The target was a Nudix hydrolase domain-containing protein from Bacillota.

Target sequence: MKFWLLNHEATIEDLNKFKFSNKKIGVIAHIENNNGEILLQQRGIKSRDENGLYEYIGGKVDPEDSSFKDAIIREIKEEAGSDLKLEVSDSKGIYHCCKNNVNWIFVIYIVKYIEGEIKIMEPDKCQGYKFCKIDDALNSELVTESCKFLIESIRDNILCM

Starting minibinder sequence: MTAEEIIREIQRVFRRVWELMERTEEEAARRGAGDPEAADRLFMELFEERDEPYEEERERLFAELRALR

Computed backbone of the complex, before any changes:
Amino acid sequence: MKFWLLNHEATIEDLNKFKFSNKKIGVIAHIENNNGEILLQQRGIKSRDENGLYEYIGGKVDPEDSSFKDAIIREIKEEAGSDLKLEVSDSKGIYHCCKNNVNWIFVIYIVKYIEGEIKIMEPDKCQGYKFCKIDDALNSELVTESCKFLIESIRDNILCM
Amino acid sequence: MTAEEIIREIQRVFRRVWELMERTEEEAARRGAGDPEAADRLFMELFEERDEPYEEERERLFAELRALR
């Protein structure tokens, strides 16, 4: 499990340096509210893996996305509601994981939830959402290990450079 | 080491690995000129070998940080 820190906002050129076979490029969001709680998504029964576990909202970058920031905004609104008001920072973090022989390269965004109703827009893939305290997420057997690693790293300010 | 010193060291290691990746990509492109698939294979071979001690260092530093928490 590896991640990298950039001194600039991540670009497609940066991600193209990863020469993994069977590579997919995605975006994930660490979303916090004003109480310091993080928004986690519970994967649905029909998801291919990690059914019933909690993880970050995220998804694959589409060819039509004009930036990774636009991709994460699109993914959050498609999955959790079009009326959400969010504040998205620049991303300097890249995370690699391999799942089912797919090499995922994720751009990590830190997002502030401002307001709006969280909705289950994709019920086949998502059982629900919760805002949870960081310590509760880190101690939960229902949160994926990769998600806990990233939560811990952000809490420790490793990614806030 | 304090937790803050360990965190700064983790960040420093990750930045060094990015620099290593850039240098390795440049080398692989130069040596595999005219054959993109050969350049990609060479990059992966070189980077995997060169990153290994940094990966070990990162794993140790994370273990030290968790021991303090």

All structures and binding effects described here came from computational prediction, not from laboratory measurement.

## Mutant 1: R66Y

R66Y, in the binder's second helix, was computed to be unfavorable relative to the starting design. Arg66 had formed a salt bridge with target Glu152, whereas the mutant could not be placed reliably on the target. Loss of the positive charge probably contributed.

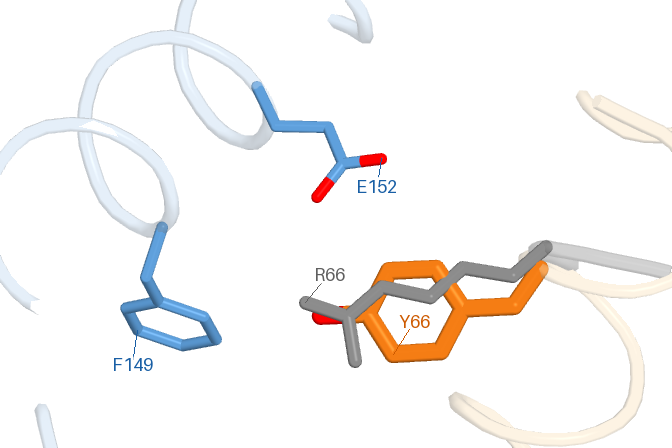
R66Y overlaid on the earlier pose near target Phe149 and Glu152, with the old side chain gray, the new one orange and target residues blue. In every panel, a dashed line is a polar contact in that particular model; the text follows the consensus of the predictions, so the two can differ.

## Mutant 2: I7N

Predicted binding was sharply reduced by I7N in the first helix. Ile7 had packed against target Asp156 and Ile158, and with asparagine the binding mode became uncertain. A polar amide is presumably a poor partner for the hydrocarbon side chain of Ile158.

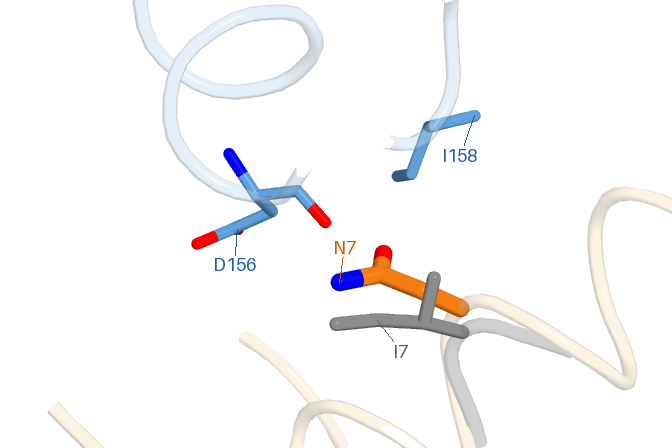
I7N overlaid on the earlier pose, with target Asp156 and Ile158.

## Mutant 3: R69D

R69D, at the binder's C-terminus, reduced predicted binding. Arg69 had paired with target Asp156 while lying close to the like-charged target Arg155. The mutant gave no dependable complex, suggesting that attraction to Asp156 mattered more than repulsion from Arg155.

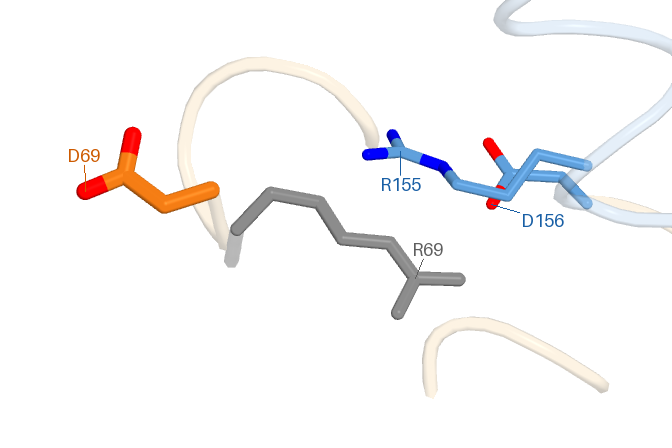
R69D overlaid on the earlier pose, with target Arg155 and Asp156.

## Mutant 4: E25Y

With E25Y in the first helix, predicted binding was essentially unchanged. A salt bridge to target Lys17 gave way to tyrosine packing against target Lys17 and Lys19, and binder Glu22 came near the like-charged target Asp14. Contact with the lysines may have offset the lost charge pair.

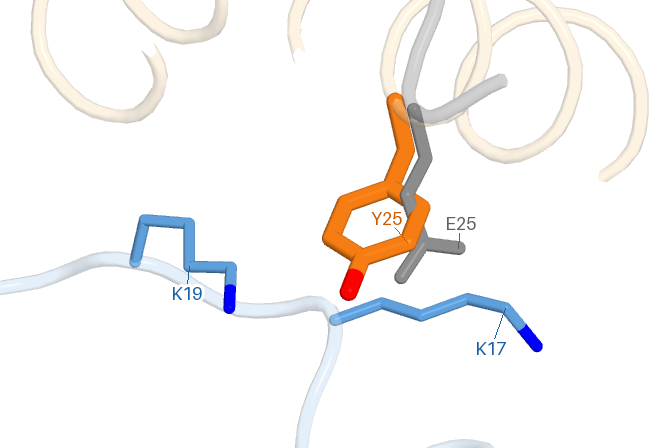
E25Y with target Lys17 and Lys19.

## Mutant 5: D40R

D40R, in the second helix, was computed to be about neutral. Arginine kept the packing against target Lys19 but lost the aspartate's salt bridge to it. A new salt bridge between binder Glu22 and target Lys17 may have compensated.

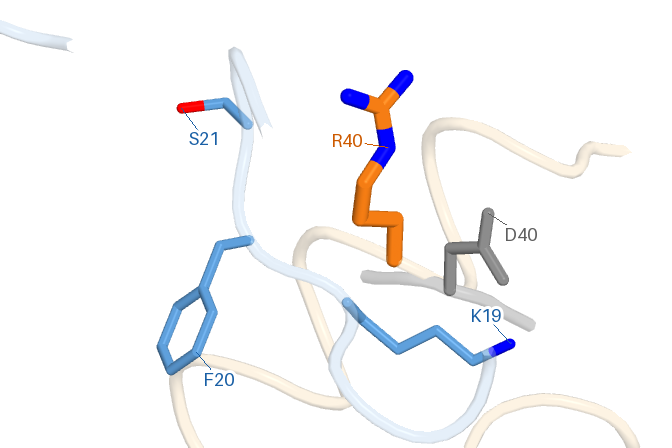
D40R with target Lys19, Phe20 and Ser21.

## Mutant 6: V17W

The first-helix mutation V17W was computed to be unfavorable. Val17 had only grazed target Trp4, and the mutant's placement was uncertain. There may have been too little room for a bulky indole ring.

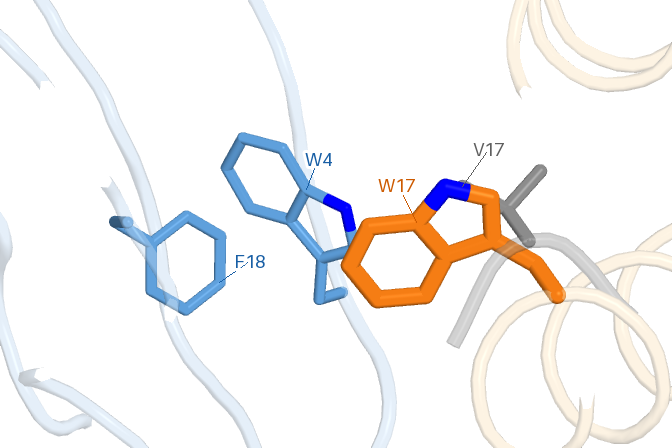
V17W with target Trp4 and Phe18.

## Mutant 7: I10P

I10P greatly reduced predicted binding. Ile10 had rested against target Ile158, and no reliable complex emerged with proline. The mutation probably both removed hydrophobic contact and distorted the first helix, since proline lacks the amide hydrogen needed for helical hydrogen bonding.

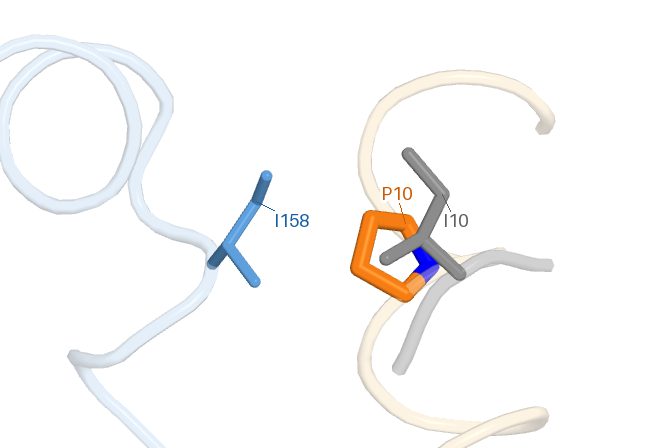
I10P overlaid on the earlier pose, with target Ile158.

## Mutant 8: W18Y

W18Y left predicted binding about the same. From the first helix, Trp18 had packed against target Trp4, Leu6, Asp14, Lys17 and Phe18. Tyrosine retained the Leu6 contact and formed hydrogen bonds to Asp14 and Lys17. Elsewhere, binder Glu22 paired with target Lys17, and binder Arg66 packed against target Glu152. The polar contacts apparently made up for the smaller ring.

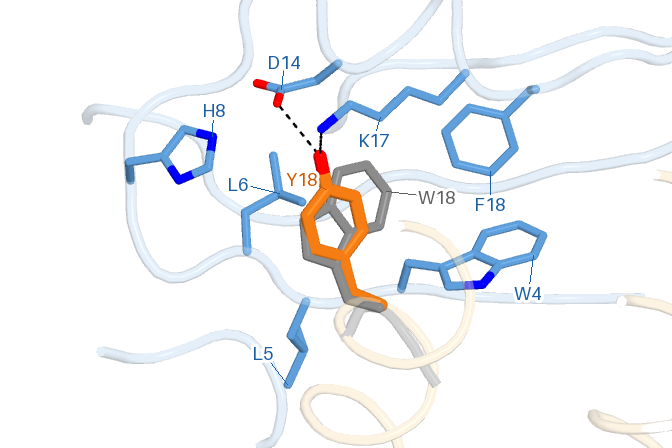
W18Y with target Trp4, Leu5, Leu6, His8, Asp14, Lys17 and Phe18.

## Mutant 9: W18I

Predicted binding was reduced for W18I. The broad contact of Trp18 with the target patch around Trp4 and Phe18 had no clear replacement, as the mutant's position was poorly defined. Hydrophobicity alone seemed insufficient, perhaps because isoleucine has neither the reach nor the hydrogen-bonding ability of tryptophan and tyrosine.

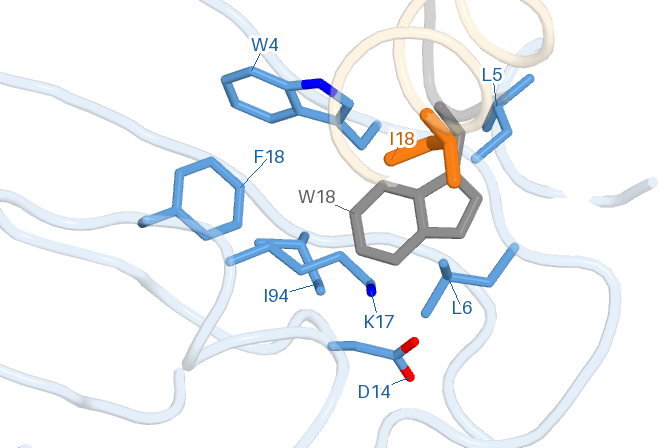
W18I with target Trp4, Leu5, Leu6, Asp14, Lys17, Phe18 and Ile94.

## Mutant 10: F43W

F43W, in the second helix, greatly improved predicted binding and became the current lead. Phe43 had packed only against target Lys19, whereas tryptophan also reached target Phe18 and Phe20. The larger ring probably covered this aromatic loop more fully.

Other contacts shifted as well. Binder Phe47 gained packing against target Trp4, and binder Arg69 moved away from target Arg155. Binder Glu22 formed a salt bridge with target Lys17, although it also approached target Asp14.

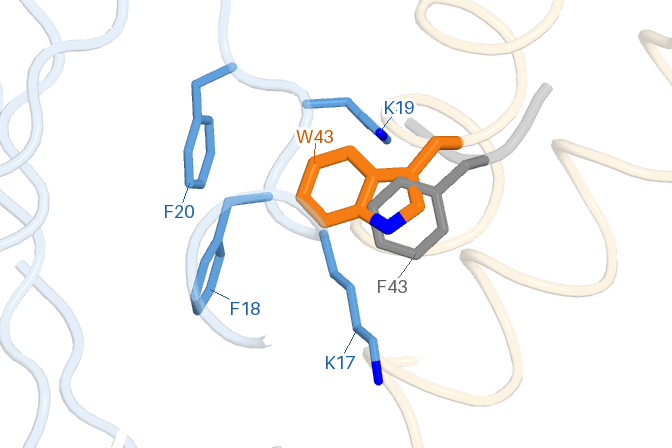
F43W with target Lys17, Phe18, Lys19 and Phe20.

## Mutant 11: R69I

Against the current lead, now carrying F43W, R69I was computed to be strongly unfavorable. Isoleucine could not replace the salt bridge to target Asp156, and no convincing binding mode was found. Together with R69D, this pointed to a preference for positive charge here.

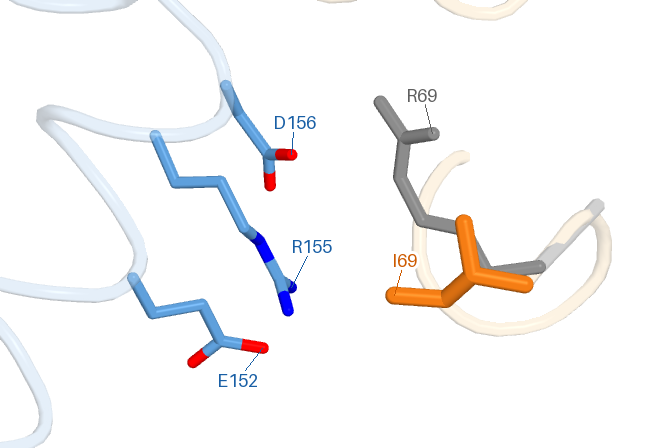
R69I overlaid on the earlier pose, with target Glu152, Arg155 and Asp156.

## Mutant 12: I7W

I7W caused a large reduction in predicted binding. Ile7 had sat against target Asp156 and Ile158, but the tryptophan mutant could not be positioned with confidence. Given the similar result with asparagine, the site appeared to need a side chain both nonpolar and moderate in size.

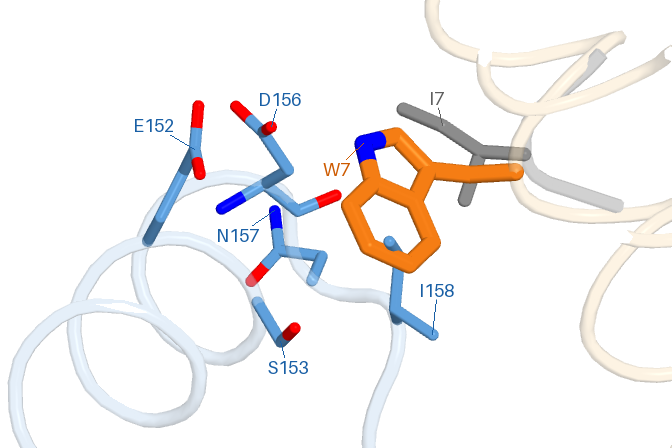
I7W overlaid on the earlier pose, with target Glu152, Ser153, Asp156, Asn157 and Ile158.

## Mutant 13: F14P

Predicted binding was much reduced with F14P in the first helix. Proline kept the phenylalanine's contacts with target Phe3 and Leu5 and added target Trp4. Binder Glu55 packed against target Lys2, binder Arg58 hydrogen-bonded to the backbone of target Met1, and binder Arg69 again neared target Arg155. These contacts did not explain so large a loss, and helix strain was a plausible cause.

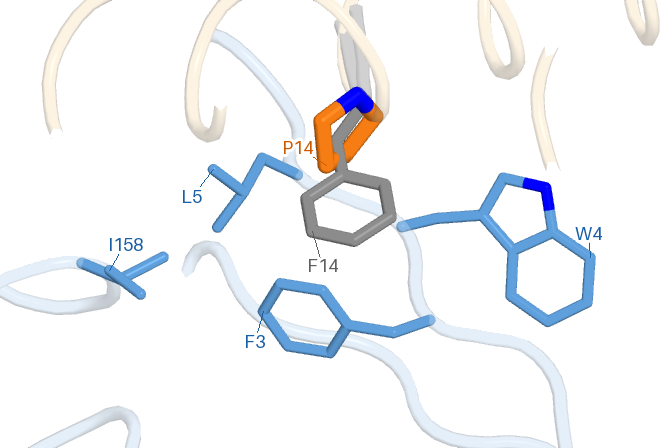
F14P with target Phe3, Trp4, Leu5 and Ile158.

## Mutant 14: I10V

I10V was computed to be highly unfavorable. Valine, one carbon shorter, lost the contact with target Ile158 and only brushed target Leu5. Binder Gln11 also lost its packing against Ile158 and its hydrogen bonds to the backbone of target Asn157 and Ile158, while binder Trp18 gained contact with target Lys17. The full length of isoleucine may have been needed to hold the target's C-terminal segment against the helix.

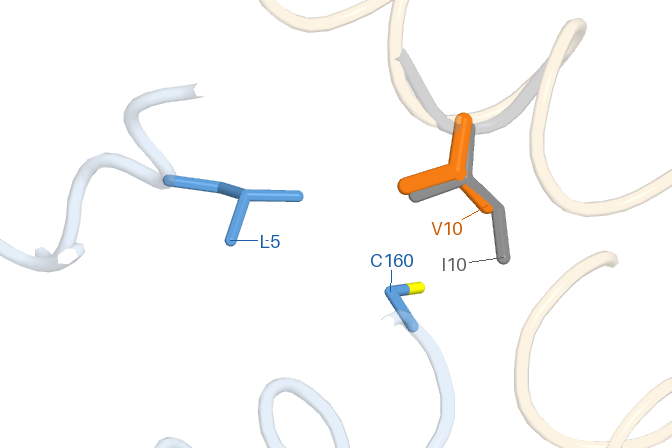
I10V, with the previous binder overlaid on the new pose, near target Leu5 and Cys160.

## Mutant 15: W18T

W18T markedly reduced predicted binding. In the current lead, Trp18 packed against target Trp4, Leu6, Asp14, Phe18 and Ile94. Threonine kept only Trp4 and added a hydrogen bond to the backbone of target Leu5. Binder Arg15 lost contact with Leu5, and binder Arg69 approached target Arg155. Like isoleucine, threonine was probably too short to span the patch.

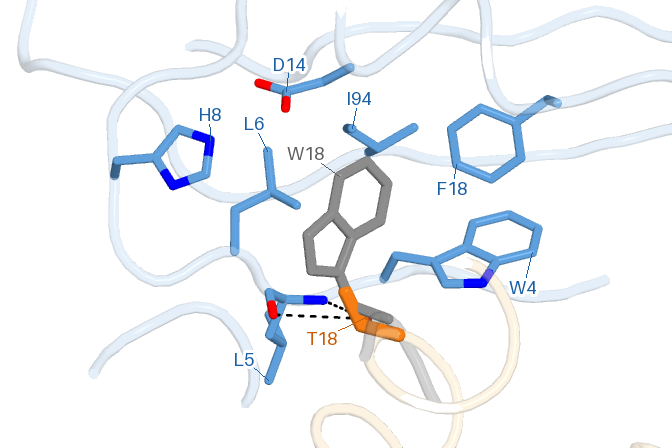
W18T with target Trp4, Leu5, Leu6, His8, Asp14, Phe18 and Ile94.

## Mutant 16: F14L

F14L was computed to be favorable and was carried forward with F43W as the current lead. Leucine preserved the packing against target Phe3 and Leu5, and a backbone-to-backbone hydrogen bond with Leu5 appeared. The gain came despite binder Arg69 again lying near target Arg155. Leucine, smaller than phenylalanine and far better suited to a helix than proline, may have let the chains settle closer together.

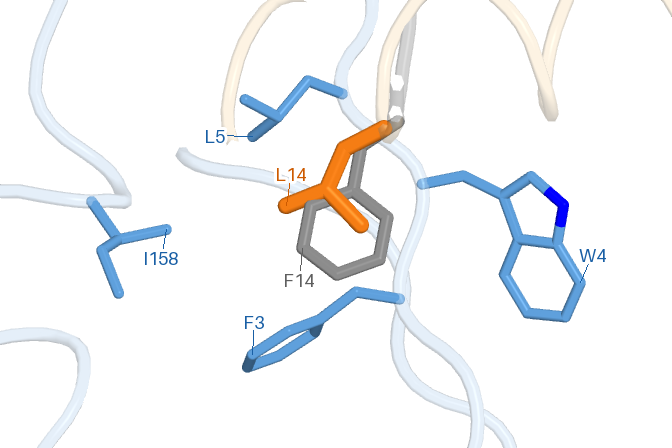
F14L with target Phe3, Trp4, Leu5 and Ile158.

## Mutant 17: V17S

With V17S, predicted binding was effectively unchanged, and the current lead was kept. Valine's packing against target Trp4 was exchanged for a hydrogen bond to the same residue, while binder Leu14 lost its backbone hydrogen bond with target Leu5. Taken with V17W, this suggested that small size mattered more than polarity.

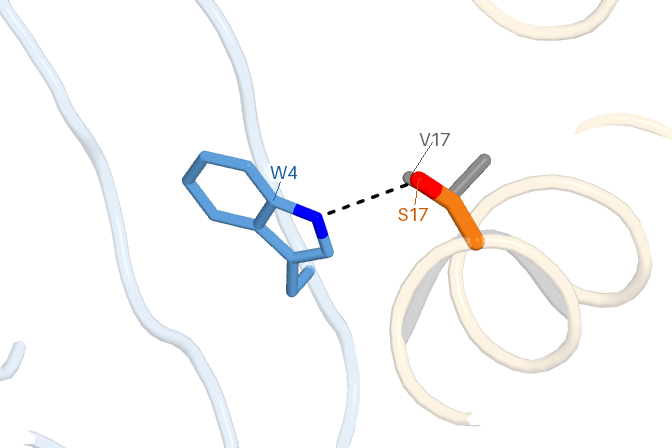
V17S with target Trp4.

## Final design

The best design combined F43W and F14L. Its predicted binding was greatly improved over the starting design, and its interface was modelled with confidence.

Final sequence: MTAEEIIREIQRVLRRVWELMERTEEEAARRGAGDPEAADRLWMELFEERDEPYEEERERLFAELRALR

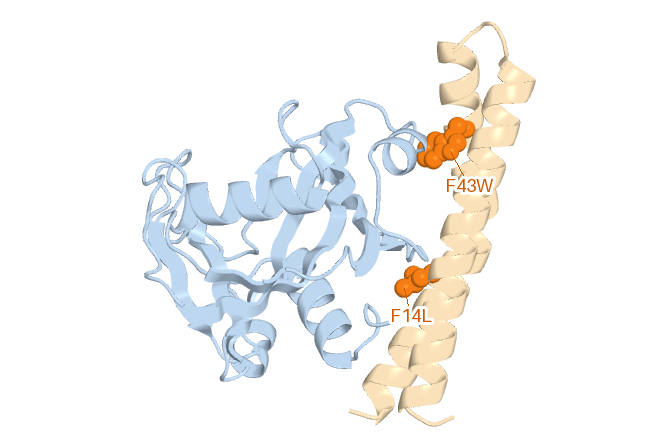
The final complex, with the target pale blue, the binder pale orange and side chains that differ from the start as orange spheres.

## What the predictions favored

The predictions favored a hydrophobic binding face with side chains closely sized to each site. Large aromatics suited binder position 43, where tryptophan covered target Phe18, Lys19 and Phe20, and position 18, where tryptophan or tyrosine lay beside target Leu6 and Asp14. Aliphatic residues suited the rest of the core: leucine at 14 against target Phe3 and Leu5, and isoleucine at 7 and 10 against target Ile158. Binder position 17, next to target Trp4, accepted a small residue, polar or not.

At the binder's C-terminal end, the predictions favored keeping Arg66 and Arg69 opposite target Glu152 and Asp156. The acidic residues at binder positions 25 and 40 were each replaceable in the starting design. The changes to avoid were proline within the first helix, polarity at 7, extra bulk at 7 or 17, shorter side chains at 10, short nonaromatic ones at 18, and loss of positive charge at 66 or 69.